Engineer: The target is thioredoxin-dependent peroxiredoxin: MKNTQETIALPDFDVALVKNDIQSSVNLSTLIQDSGRGLVLYFYPKDNTQGCSVQAVDFSHLKEQFENKGYQIIGVSRDGVKSHQSFITKKSLDIPLISDPDEKLCQYFDVIKEKMMYGKTHLGVVRSTFVFDNSGQMTASYRNVKAKEHAEKLLETL

The starting minibinder is: EIILSEEEAYEMFVDAHMDATDYLELKDIDYTEEEVDYVFYSIYAAYKKNKGNLEKVKAEQFGFSKKLIKLFDIAMEILAEKEKELQQ

The predicted pose of the binder on its target:
Amino acid sequence: MKNTQETIALPDFDVALVKNDIQSSVNLSTLIQDSGRGLVLYFYPKDNTQGCSVQAVDFSHLKEQFENKGYQIIGVSRDGVKSHQSFITKKSLDIPLISDPDEKLCQYFDVIKEKMMYGKTHLGVVRSTFVFDNSGQMTASYRNVKAKEHAEKLLETL
Amino acid sequence: EIILSEEEAYEMFVDAHMDATDYLELKDIDYTEEEVDYVFYSIYAAYKKNKGNLEKVKAEQFGFSKKLIKLFDIAMEILAEKEKELQQ
Repeated sequence: MKNTQETIALPDFDVALVKNDIQSSVNLSTLIQDSGRGLVLYFYPKDNTQGCSVQAVDFSHLKEQFENKGYQIIGVSRDGVKSHQSFITKKSLDIPLISDPDEKLCQYFDVIKEKMMYGKTHLGVVRSTFVFDNSGQMTASYRNVKAKEHAEKLLETL
Repeated sequence: EIILSEEEAYEMFVDAHMDATDYLELKDIDYTEEEVDYVFYSIYAAYKKNKGNLEKVKAEQFGFSKKLIKLFDIAMEILAEKEKELQQ
């Protein structure tokens, strides 16, 4: 995976965070400031698909190791809050997920790509991961990542 | 028995198409994007011709190579699982 070396500021708008059964509205800069931890923010296409499940489970299994390096992990998709709650329960995920059905966060990080599928334009989320340090500065950006072994490879970079 | 709307069928096919791509990548099974697209678009066309009856779509209808018949079987299994999920 290739670091694109982008610098994108965390957005000033709130996002819908799902942690266990609890939905909350959070600002990502405030979340970093309050915790004193950096952030691994990863984008994936859709809950409960094979690749997205592998990626989320891998991040959950490695959560403690990321925390030991000073990072919390949050996943983002365009699925609704109920879908995220079900996905967390079914896969026993230990990471929170952002519900972005309006694509506001996805568009902010430019992770949506167009593909013609079945005679219609499909707008899909490209698997991407952005790393922020505990000051809220982006330190790494990865686009077009593969779900397989991504969390392990990312951990090695930190 | 649930008859899927055109939009539901489209979404099911997009989801299954992405799942198949992920599955093949996770298992290191070597199919090109063009091969996956070709098989899924072929199934979709036949699915619509059979008025949304997935069970009537058969590999023999397409003249697939032996390699592509295996991909067809994977695609059909994923589509069948997605169809079941929508009926719950």

Analyst: All structures and binding effects here are computed, and would need experiments to confirm them.

Engineer: The first mutant is Glu33→Lys + Tyr41→Trp. The binder's Glu33 forms a salt bridge with target Lys115, while Tyr41 hydrogen-bonds to the target's Met116 backbone and rests against its Tyr118.

Analyst: Predicted affinity falls. Trp41 still meets target Tyr118, but the hydrogen bond and salt bridge disappear. Either loss could be responsible.

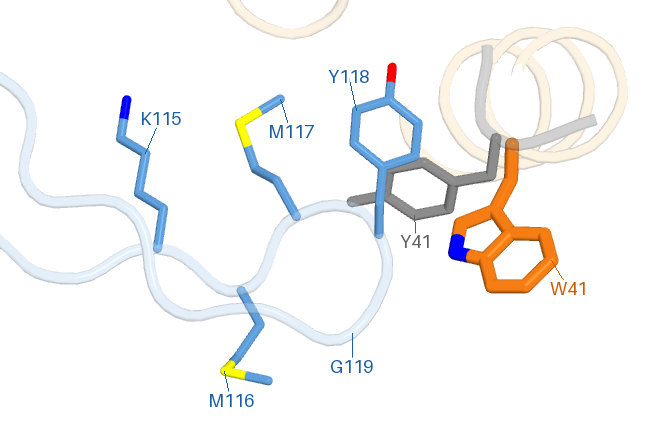
Tyr41→Trp near target Met116 and Tyr118, with the old side chain gray, the new one orange and target residues blue. Each close-up shows one of several predicted models, with close polar atoms joined by dashes; some don't hold up in repeat predictions, and the text doesn't count them.

Engineer: What about Asp15→Thr + Asp28→Ser? These aspartates pair with target Lys46 and Lys148, respectively.

Analyst: The pair is predicted to be neutral, so the starting design remains the running best. Thr15 only grazes target Lys46 and Thr49, while Ser28 hydrogen-bonds to Lys148. Both salt bridges seem dispensable, perhaps because that hydrogen bond compensates.

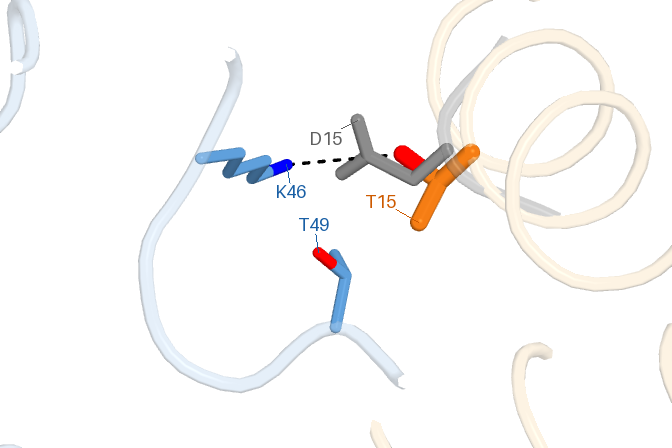
Asp15→Thr beside target Lys46 and Thr49.

Engineer: Next is Asp19→Met + Leu26→Arg. Asp19 touches target Thr49 and hydrogen-bonds to the Gln50 backbone; Leu26 nestles against target Gln50, Val54 and Lys148.

Analyst: Predicted affinity falls sharply, and the binder cannot be placed reliably. Methionine cannot replace the hydrogen bond, and arginine would bring positive charge near target Lys148, but both explanations are conjecture.

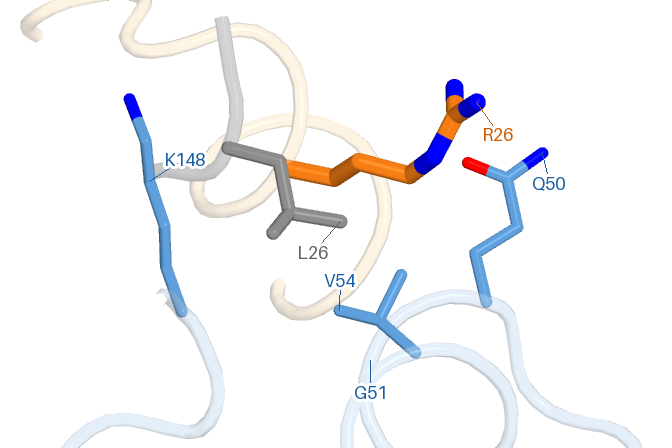
Leu26→Arg among target Gln50, Val54 and Lys148.

Engineer: And Asp28→Arg + Glu33→Ile, replacing the partners of target Lys148 and Lys115?

Analyst: This scores below the running best. Arg28 finds a salt bridge with target Glu149 but sits near the like-charged Lys148, and Ile33 makes no lasting contact. Repulsion and the lost pairings probably outweigh the new bridge.

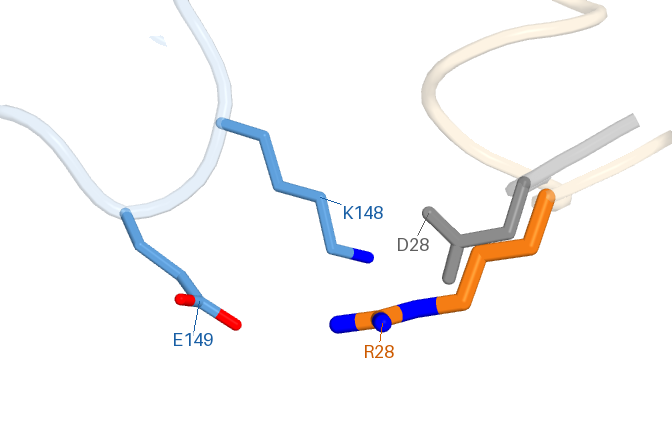
Asp28→Arg near target Lys148 and Glu149.

Engineer: Consider Asp22→Tyr + Glu25→Trp. Asp22 hydrogen-bonds to the target's Gly51 backbone and pairs with its Arg127; Glu25 pairs with target Lys146.

Analyst: That is predicted to be strongly deleterious, with no trustworthy binding arrangement. Two bulky aromatics replace acids facing positive charges, which plausibly spoils both fit and attraction.

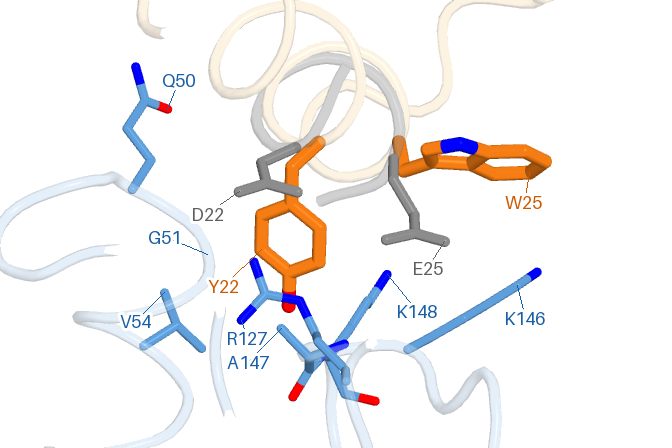
Asp22→Tyr + Glu25→Trp, overlaid on the earlier design's pose, near target Gly51, Arg127 and Lys146.

Engineer: How about Asp19→Asn + Asp37→Gly? Asp19 meets target Thr49 and Gln50, and Asp37, in the binder's second helix, pairs with target Lys115.

Analyst: Predicted affinity falls. Asn19 only brushes its neighbours, and Gly37 loses the salt bridge. Binder Met18, Asp22 and Glu33 also lose contacts, with target Pro45, Gly51 and Lys115 respectively. Glycine may loosen the helix, though either edit could contribute.

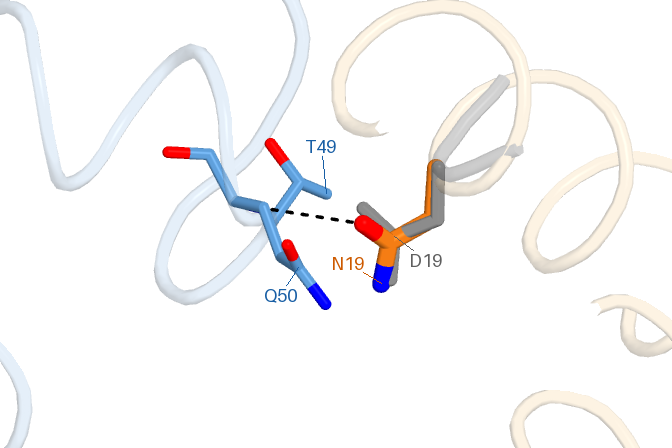
Asp19→Asn beside target Thr49 and Gln50.

Engineer: What does Phe40→Met do? Phe40 only skims target Tyr118.

Analyst: Predicted affinity rises, making this the running best. Met40 is just as peripheral, so its own contacts don't explain the gain. Binder Met18 now reaches target Thr49, hinting at an indirect adjustment.

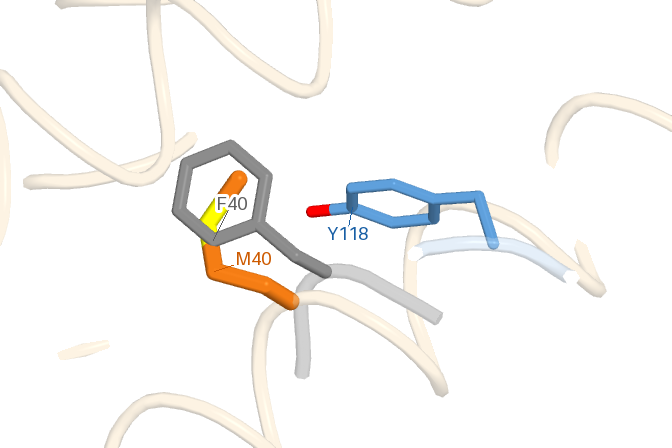
Phe40→Met near target Tyr118.

Engineer: Keeping Met40, take Asp28→Lys + Tyr44→Val. Asp28 pairs with target Lys148, and Tyr44 leans against target Tyr118.

Analyst: The mutant scores far below the running best. Lys28 hardly meets Lys148, while Val44 still touches Tyr118, and binder Tyr41 gains a hydrogen bond to that residue's backbone. Since serine is tolerated at binder position 28, positive charge there or the smaller residue at 44 seems likelier to blame than the missing bridge.

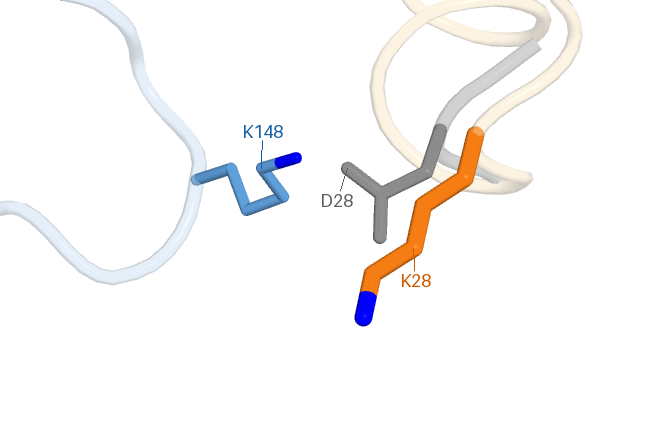
Asp28→Lys beside target Lys148.

Engineer: And Glu81→Lys? Glu81, in the binder's third helix, has no persistent contact with the target.

Analyst: Predicted affinity is essentially unchanged, and Glu81 stays. Lysine makes no lasting contact either, so the charge is probably too distant to matter.

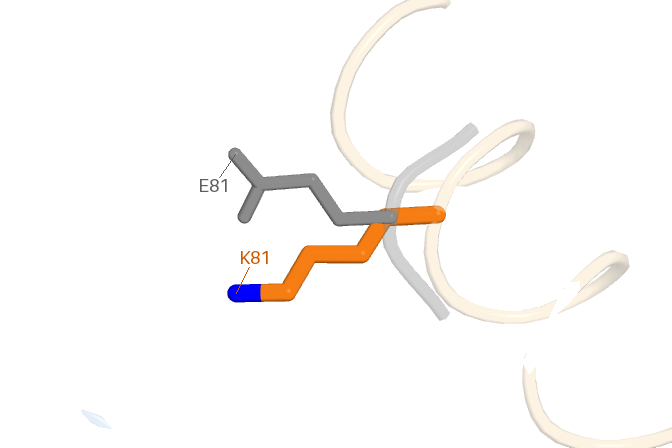
Glu81→Lys, with no target residue close enough to draw.

Engineer: Next comes Met18→Phe + Asp22→Glu. Met18 lies against target Pro45 and Thr49; Asp22 engages target Gly51 and Arg127.

Analyst: The pair is predicted to be beneficial and becomes the running best. Phe18 covers the same residues. Glu22 keeps the Arg127 bridge and hydrogen-bonds to target Thr49 and the backbones of Gln50, Gly51 and Cys52. Binder Leu26 gains a backbone hydrogen bond to target Lys148, while binder Asp15, Asp19 and Tyr23 shed contacts. Glutamate's extra reach plausibly suits backbone amides at the start of a target helix, but Phe18 may share the credit.

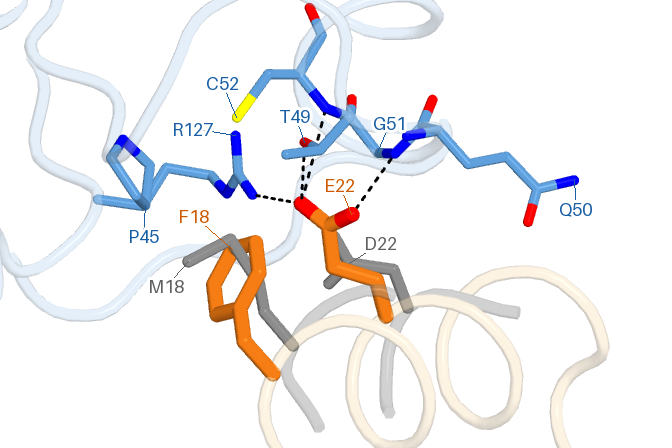
Met18→Phe + Asp22→Glu against target Pro45, Thr49, Gln50, Gly51, Cys52 and Arg127.

Engineer: On that design, what about Tyr44→His, changing a ring that rests against target Tyr118?

Analyst: Predicted affinity drops steeply. His44 still touches Tyr118, but binder Glu22 loses its hydrogen bonds to target Gln50 and Cys52, and binder Leu26 loses its bond to target Lys148. In this setting, the smaller ring may let the binder shift.

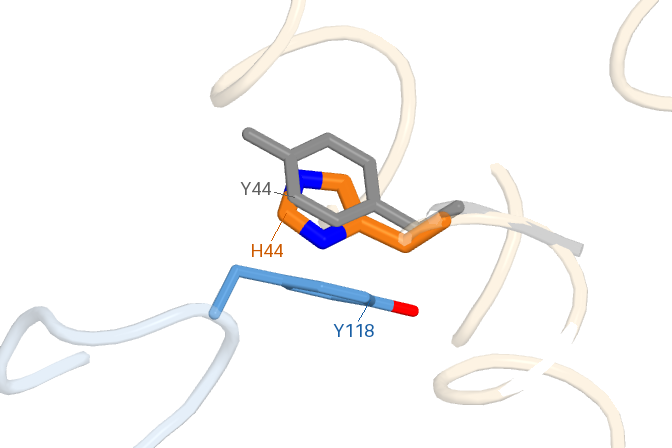
Tyr44→His beside target Tyr118.

Engineer: Now Asp19→Asn + Glu25→Phe. In the running best, Asp19 only grazes target Thr49, and Glu25 only grazes target Lys146 and Lys148.

Analyst: This scores far lower, and the binder's placement becomes uncertain. Such faint contacts don't explain that. Removing two negative charges near a positively charged surface may contribute.

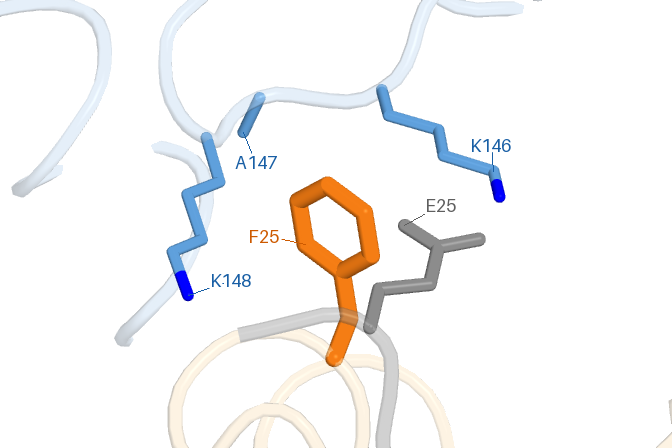
Glu25→Phe near target Lys146 and Lys148.

Engineer: What of Phe13→Trp + Tyr44→His? Both existing rings press against target Tyr118.

Analyst: Predicted affinity rises, giving a new running best. Both replacements keep contact with Tyr118. Since His44 alone is predicted to be strongly deleterious, Trp13 makes the difference in its presence, perhaps by filling space that histidine leaves. Trp13 with Tyr44 remains untested.

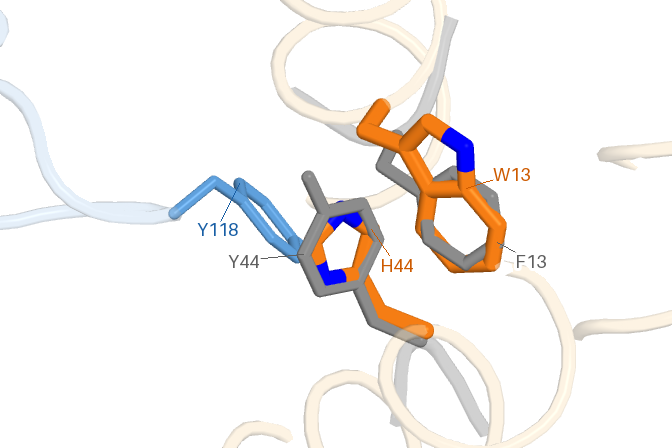
Phe13→Trp + Tyr44→His around target Tyr118.

Engineer: From there, take Glu6→Ala + Trp13→Phe. Glu6 brushes target Lys120, and Trp13 lies against target Tyr118.

Analyst: The predicted effect is strongly deleterious. Ala6 makes no lasting contact, and Phe13 still meets Tyr118. Binder Phe18 trades target Pro45 and Thr49 for His122, and binder Glu22 loses its bond to target Cys52. This fits His44 needing the larger Trp13, though Ala6 may contribute.

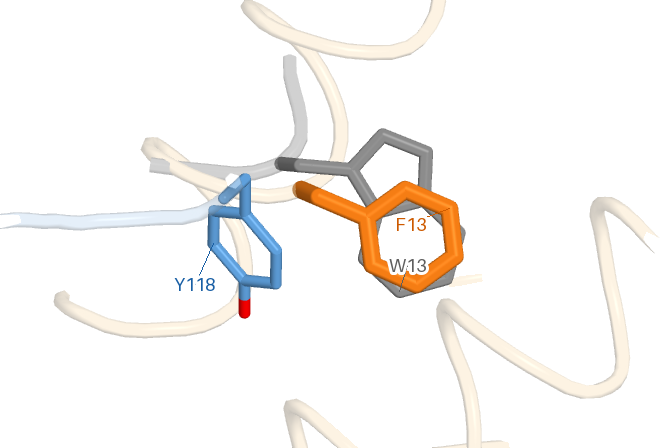
Trp13→Phe beside target Tyr118.

Engineer: And Glu6→Phe + Tyr41→His? Glu6 skims target Lys120; Tyr41 hydrogen-bonds to the target's Met116 backbone and touches its Tyr118.

Analyst: It scores far below the running best. Phe6 stays clear of the target. His41 retains contact with Tyr118 but lacks the hydrogen bond, and binder Val14 loses touch with Tyr118. Tryptophan also loses that bond, suggesting tyrosine's hydroxyl matters, though neither substitution appears alone.

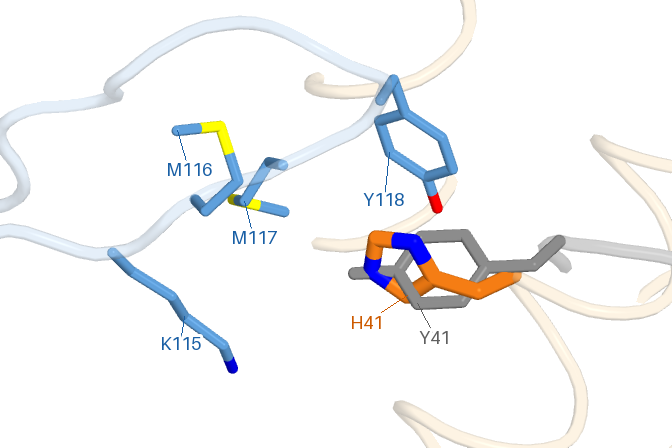
Tyr41→His near target Met116 and Tyr118.

Engineer: Which design is best overall?

Analyst: The one carrying Phe13→Trp + Met18→Phe + Asp22→Glu + Phe40→Met + Tyr44→His. Its predicted affinity is far above the starting design's, and its interface is confidently modelled.

Its sequence is: EIILSEEEAYEMWVDAHFDATEYLELKDIDYTEEEVDYVMYSIHAAYKKNKGNLEKVKAEQFGFSKKLIKLFDIAMEILAEKEKELQQ

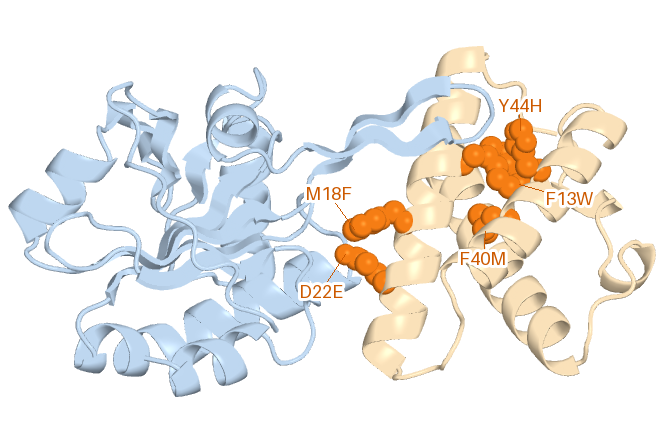
The final complex, with the target pale blue, the binder pale orange and side chains that differ from the start as orange spheres.

Engineer: So what does this target want from a binder?

Analyst: The predictions favor surrounding target Tyr118 with binder Tyr10, Trp13, Val14, His17, Tyr41 and His44, with Tyr41 also hydrogen-bonding to the target's Met116 backbone and Met40 at the edge. They favor Phe18 over target Pro45 and Thr49, Glu22 reaching the target's Gln50 to Cys52 backbone and Arg127, and nonpolar Leu26 against target Val54. Acids at binder positions 33 and 37 suit target Lys115, while 15 and 28 tolerate small polar residues.

On the binder, they argue against positive charge at 26, 28 or 33, aromatics at 22 or 25, replacing Asp19 or Tyr41, and shrinking residue 44 without enlarging residue 13. Most of those warnings come from paired edits, so individual blame remains uncertain.